The target was a DUF866 domain-containing protein from the CS clade, and the sequence used may cover just one of its domains.

Target sequence: MPTFLLMVKAELEGVASLAPAKGAHFCIDVRESAGSEERAGVYVTAADTHDLAGSKGSANFVMKFDKASKHEAYLNVLEIKGVTREITADDSGKFVPVIAFECRGLEPIAYHPEDEWLAKGAGGVAFDPVDLRDDWADFDEKAGEAVSVMGLEARFQLHKGK

The starting design was a helical minibinder of 83 residues: SSLKKLVAAKINNLALAVEYGSNVALGVAEDLLEIVSDPDSDPELSEEIAEITRQIAKATMGEEIDHDFMDEKFAKVRKILAQ

Co-folded model of the target and the binder:
Amino acid sequence: MPTFLLMVKAELEGVASLAPAKGAHFCIDVRESAGSEERAGVYVTAADTHDLAGSKGSANFVMKFDKASKHEAYLNVLEIKGVTREITADDSGKFVPVIAFECRGLEPIAYHPEDEWLAKGAGGVAFDPVDLRDDWADFDEKAGEAVSVMGLEARFQLHKGK
Amino acid sequence: SSLKKLVAAKINNLALAVEYGSNVALGVAEDLLEIVSDPDSDPELSEEIAEITRQIAKATMGEEIDHDFMDEKFAKVRKILAQ
Repeated sequence: MPTFLLMVKAELEGVASLAPAKGAHFCIDVRESAGSEERAGVYVTAADTHDLAGSKGSANFVMKFDKASKHEAYLNVLEIKGVTREITADDSGKFVPVIAFECRGLEPIAYHPEDEWLAKGAGGVAFDPVDLRDDWADFDEKAGEAVSVMGLEARFQLHKGK
Repeated sequence: SSLKKLVAAKINNLALAVEYGSNVALGVAEDLLEIVSDPDSDPELSEEIAEITRQIAKATMGEEIDHDFMDEKFAKVRKILAQ
């Protein structure tokens, strides 16, 4: 069952850390692994659990690509120790694997950032939520300086660590 | 609000599940109904979700889904969420 890393790059100023919120909904586009169908704008979260038809298994997200098919595609959201991590100030301008998606029957092909991000300023001020639909800026009152997350880019990378 | 964000995310997934006849549609609808039945929720929103849930429940018992009716309900929910 292939696992994909969500790789995120952004230009950070005054930001010590940036990460998805616990239980965040990831808005992604997916494609059928063994076909040509795509679906845009599905929401996946580690906070959901759904039973798989015809089995005792479950997954965080379940869908079908074809109304006539009995086959379900599914996805689990996970953190991988030693691989997925928060973005730090030293990571500015570099791709960081922030979360992983374990998939069967579908593959993620795009990520659309929304507002379920958390940041900490260099002065220790916590920002929740951080809306990354567009460039984000605020003020770290403890550091006396502006903070920003700009130019966010995201892509999926197949995880080869197993 | 964080409630509106949660409902919007689940509505998108629910509409997809209904369109393609996914077996998870009822579970998603029931979870959503529980979320919007909180006393702090908009009663118009909770009534629309309750109707969607009833239609999905009937479909699991063998009734045909009226997709035009369901599309109208999803559009109304999205309108409420945009206010």

The site on the target combined strand residues, including Arg39, Tyr43 and Phe61 to Met63, with loops bearing His25, Asp48, Lys64 to Lys67, Glu72 and Glu114 to Glu116. Every structure and every effect on binding described here was computed, and none was measured. Each trial made replacements in the best design so far, called the template. The starting design, which had no reliably modelled position on the target, was the first template.

Trial 1 made E19A/G21A, removing a charge from the binder's first helix and a glycine from the following loop. Neither old residue had a known partner. Basically, the pair pushed predicted binding downward. The variant also lacked a trustworthy placement, so contacts could not explain the loss.

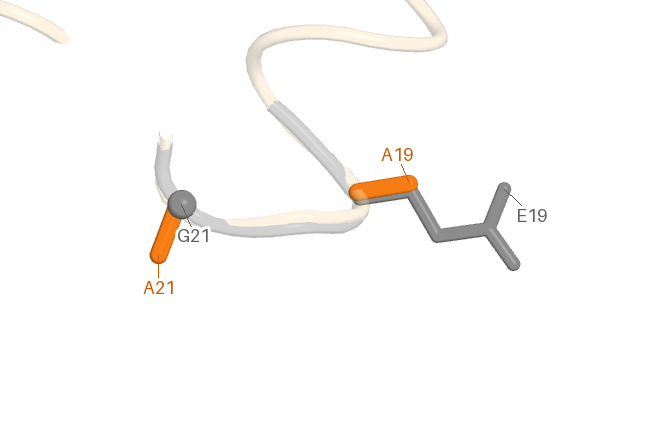
E19A/G21A, with the old binder laid onto the new pose and no target residue close enough to draw; close-ups show old side chains in gray, new ones in orange and target residues in blue. These views use one predicted model apiece and draw its polar contacts as dashes; the description keeps to bonds found in a majority of the models.

Trial 2 made K10R in the first helix, where the lysine had no established contacts. The predicted call was worse. Arginine kept the positive charge on a broader, flatter tip, but with the binder still unplaced, the cause was unclear.

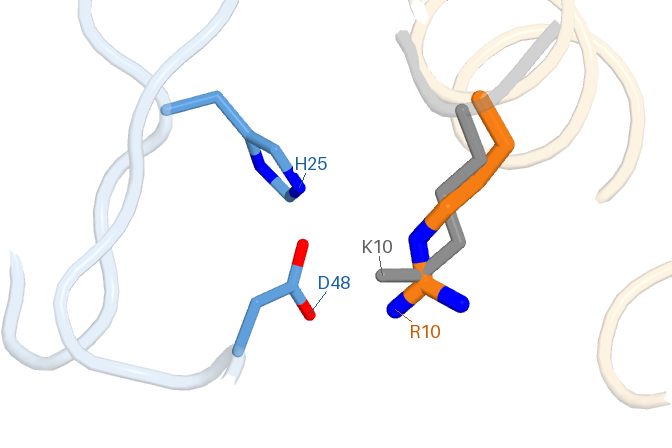
K10R, with the target's His25 and Asp48.

Trial 3 made L16I, exchanging a first-helix leucine of unknown contacts for its isomer. Against the template, predicted binding was a tie. Moving the branch closer to the backbone produced no dependable docking, and the leucine stayed.

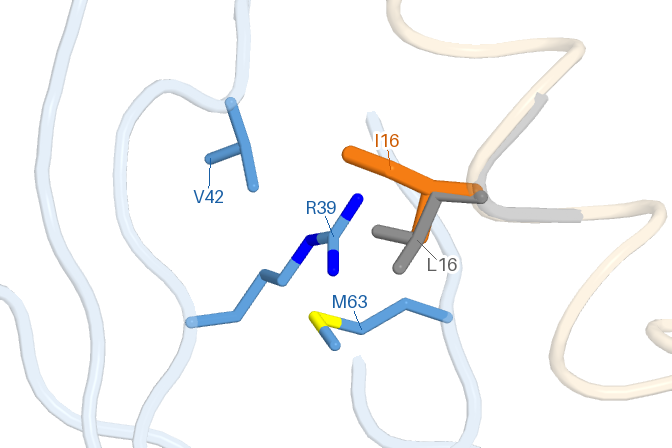
L16I, with the target's Arg39, Val42 and Met63.

Trial 4 made A9N/V24A, adding an amide to the first helix and trimming a hydrophobic side chain in the second. Neither position had assignable contacts. Together they lowered predicted binding. The variant's position remained uncertain, and neither replacement could be blamed individually.

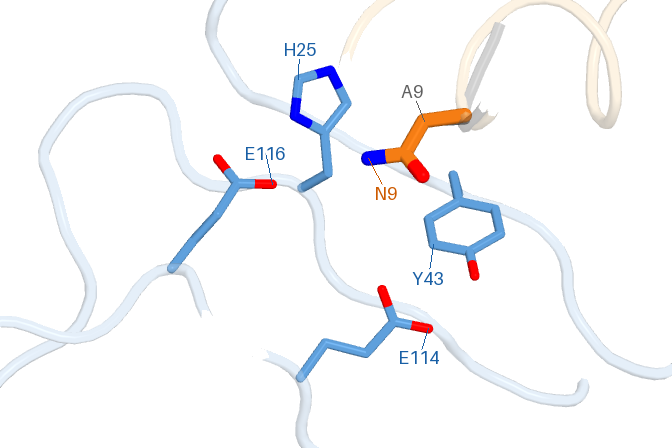
A9N, with the target's His25, Tyr43, Glu114 and Glu116.

Trial 5 made N23F in the loop between those helices, where the asparagine had no identified partner. The prediction came out worse. A bulky ring may have suited this turn poorly, though no reliable complex supported that reading.

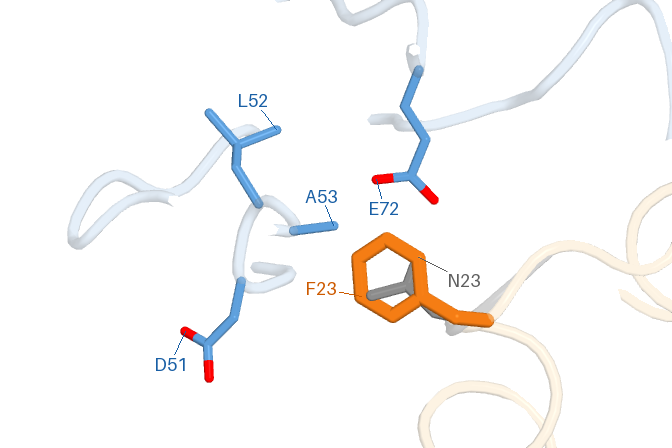
N23F, with the target's Asp51, Leu52, Ala53 and Glu72.

Trial 6 made Y20F, removing the hydroxyl from a first-helix tyrosine whose contacts were unresolved. Variant and template were about level in predicted binding. The variant did have a defined placement: its Phe20 lay against the target's Arg39, Lys64, Phe65 and Asp66, and its backbone hydrogen-bonded to Lys64. This patch apparently could host an aromatic ring, but the replacement was not kept.

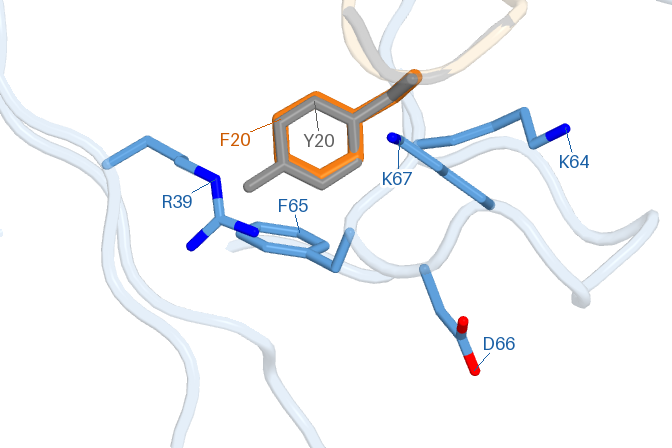
Y20F, with the target's Arg39, Lys64, Phe65, Asp66 and Lys67.

Trial 7 made N23K/V28T, putting a positive charge in the binder's loop and a hydroxyl in its second helix. Neither old residue had known contacts. Expected binding moved downward. No credible docking emerged to show which replacement was responsible.

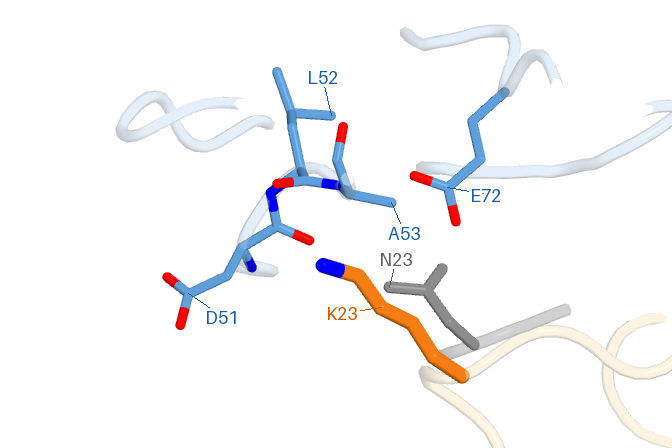
N23K, with the target's Asp51, Leu52, Ala53 and Glu72.

Trial 8 made N23D, swapping the same unplaced asparagine for an acid of similar shape. The computed verdict was worse. With size nearly unchanged, the negative charge was a plausible cause, although the variant offered no dependable contacts to check.

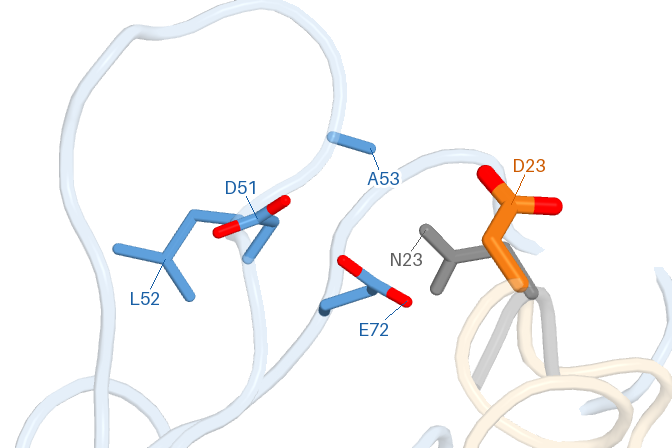
N23D, with the target's Asp51, Leu52, Ala53 and Glu72.

Trial 9 made A9R, replacing a small first-helix side chain of unknown contacts with a long, positive one. In predicted binding, the variant held a large advantage and became the template. Its Arg9 rested against the target's His25, Tyr43 and Glu116 and formed salt bridges with Glu114, Asp115 and Glu116. Arginine can share its charge and hydrogen bonds among neighboring carboxylates, so it probably anchored the helix at this acidic loop, despite the like charge of the target's Arg133 nearby.

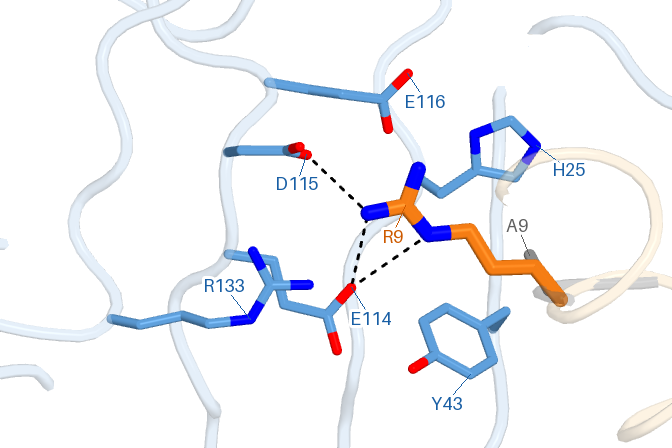
A9R, with the target's His25, Tyr43, Glu114, Asp115, Glu116 and Arg133.

Trial 10 made T53I in the binder's third helix, where the threonine had no persistent contact with the target. Basically, it pushed predicted binding far downward. The isoleucine made no lasting contact either, so the interface did not explain the result. An effect on the binder's own packing was one possibility.

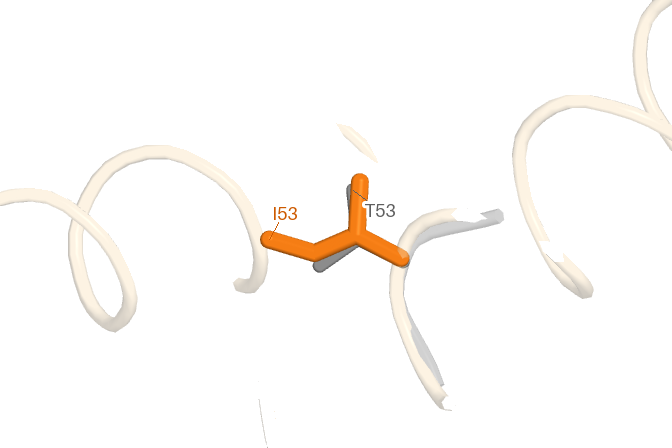
T53I, with no target residue close enough to draw.

Trial 11 made E19R, reversing the charge of a binder glutamate that only grazed the target's Lys67. The predicted call was far worse. The binder lost its well-defined placement, perhaps because a positive side chain was unwelcome beside that lysine.

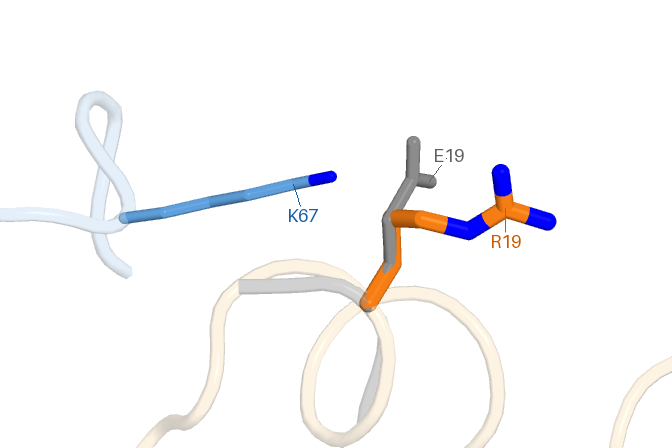
E19R, with the variant laid onto the earlier design's pose and the target's Lys67 drawn.

Trial 12 made K10R again, now in a template whose Lys10 formed a salt bridge with the target's Asp48. Predicted binding favored the template by a wide margin. The variant could no longer be docked reliably. Arginine had now lost in both backgrounds, suggesting that lysine's shape mattered here beyond its charge.

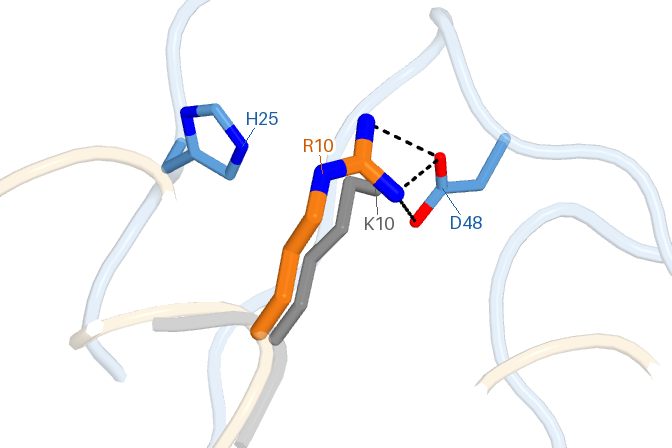
K10R, with the target's His25 and Asp48.

Trial 13 made K10E/N13Q. The binder's Lys10 had paired with the target's Asp48, while its Asn13 had leaned on the target's Tyr43 and hydrogen-bonded to that residue's backbone. The combination drove predicted binding sharply down. No secure placement remained. Glutamate might have repelled Asp48, and the longer glutamine might have overshot the backbone, but their effects could not be separated.

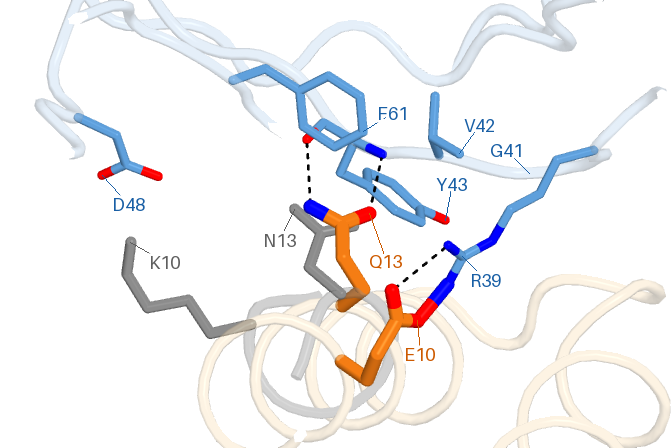
K10E/N13Q, with the target's Arg39, Gly41, Val42, Tyr43, Asp48 and Phe61.

Trial 14 made N13M alone, replacing the asparagine that met the target's Tyr43 with a nonpolar side chain. The prediction was much worse. The binder's position again became uncertain. Methionine is longer and has no amide, so it probably could not reproduce the close-range hydrogen bond to the target's strand.

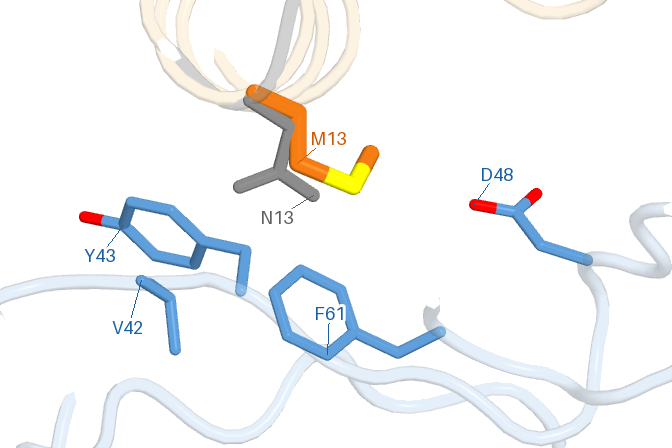
N13M, with the variant laid onto the earlier design's pose and the target's Val42, Tyr43, Asp48 and Phe61 drawn.

Trial 15 made N23S, shortening a loop residue that merely brushed the target's Ala53 and Glu72. Against the template, the variant had a large predicted advantage, and it became the new template, carrying A9R/N23S. Its Ser23 hydrogen-bonded to the target's Glu72 through both side chain and backbone. Elsewhere, the binder's Glu19 gained a salt bridge with the target's Lys67. A small, neutral donor likely let the loop settle against the carboxylate. That reading fitted the earlier losses with bulky or charged residues here, though those came from an unplaced template, and lysine was never tried alone.

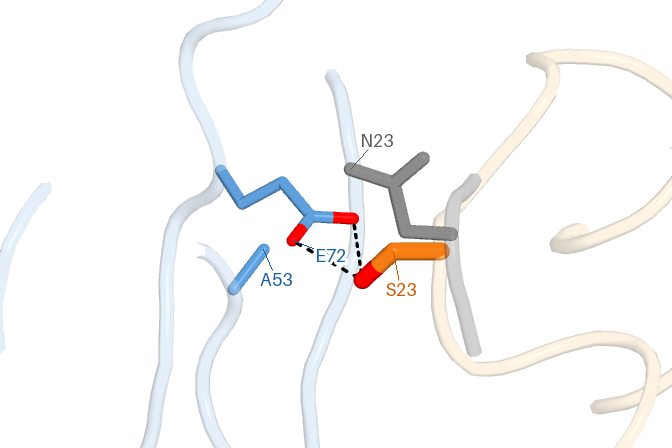
N23S, with the target's Ala53 and Glu72.

Trial 16 made N12P/D31E. In the binder's first helix, Asn12 had rested on the target's Tyr43, while Asp31 in the second helix had no regular partner. Basically, the pair pushed predicted binding upward, and both were kept. The new Pro12 still lay against Tyr43, and Glu31 came near the like charge of the target's Asp48. The binder's Asn13 gained packing on the target's Phe61, its Leu16 gained packing on Arg39, and its Lys5 was no longer close to the positive Arg133. Proline often bends a helix and may have reseated this one, but neither replacement was tested separately.

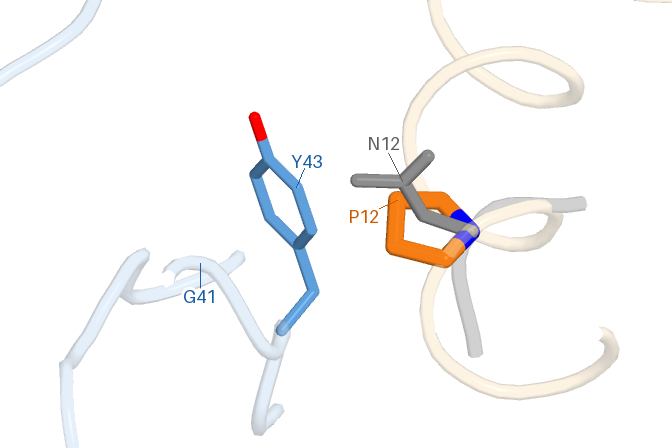
N12P, with the target's Gly41 and Tyr43.

The best design overall carried A9R/N12P/N23S/D31E. It had a confidently modelled interface and far better predicted binding than the start.

Final sequence: SSLKKLVARKIPNLALAVEYGSSVALGVAEELLEIVSDPDSDPELSEEIAEITRQIAKATMGEEIDHDFMDEKFAKVRKILAQ

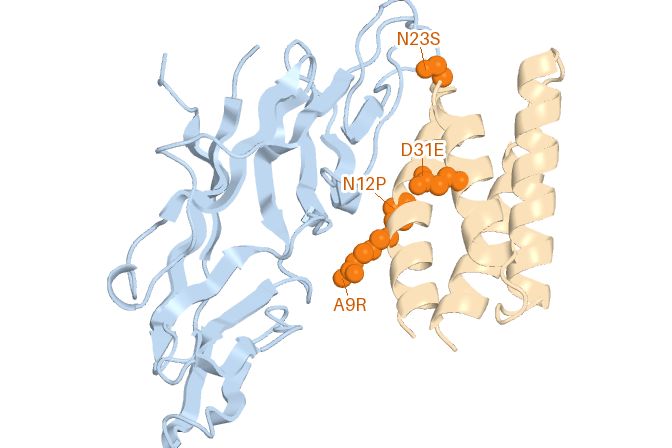
The whole final complex, with the target in pale blue, the binder in pale orange and side chains that differ from the start as orange spheres.

The predictions favored an interface carried mainly by the binder's first helix and the following loop. At one end, positive side chains met the target's acids: Arg9 at the Glu114 to Glu116 loop, Lys5 at Asp115 and Lys10 at Asp48. In the middle, the short amide of Asn13 reached the backbone of the target's Tyr43, Pro12 packed on that tyrosine, and the hydrophobic Leu16 covered the target's Arg39 and Met63.

Farther along, the binder's aromatic Tyr20 lay along the target's Lys64 to Lys67 and hydrogen-bonded to Arg39. The small hydroxyl residues Ser22 and Ser23 engaged the target's Glu72, and the binder's Val24 packed against the target's His50 and Val62. Several of these positions were never varied alone, so the strongest evidence was for arginine at 9, lysine at 10, asparagine at 13 and serine at 23.

On the binder, the predictions argued against arginine at 10 or 19, a longer side chain at 13, a bulky or acidic one at 23, and isoleucine at 53, even though that position made no steady contact with the target.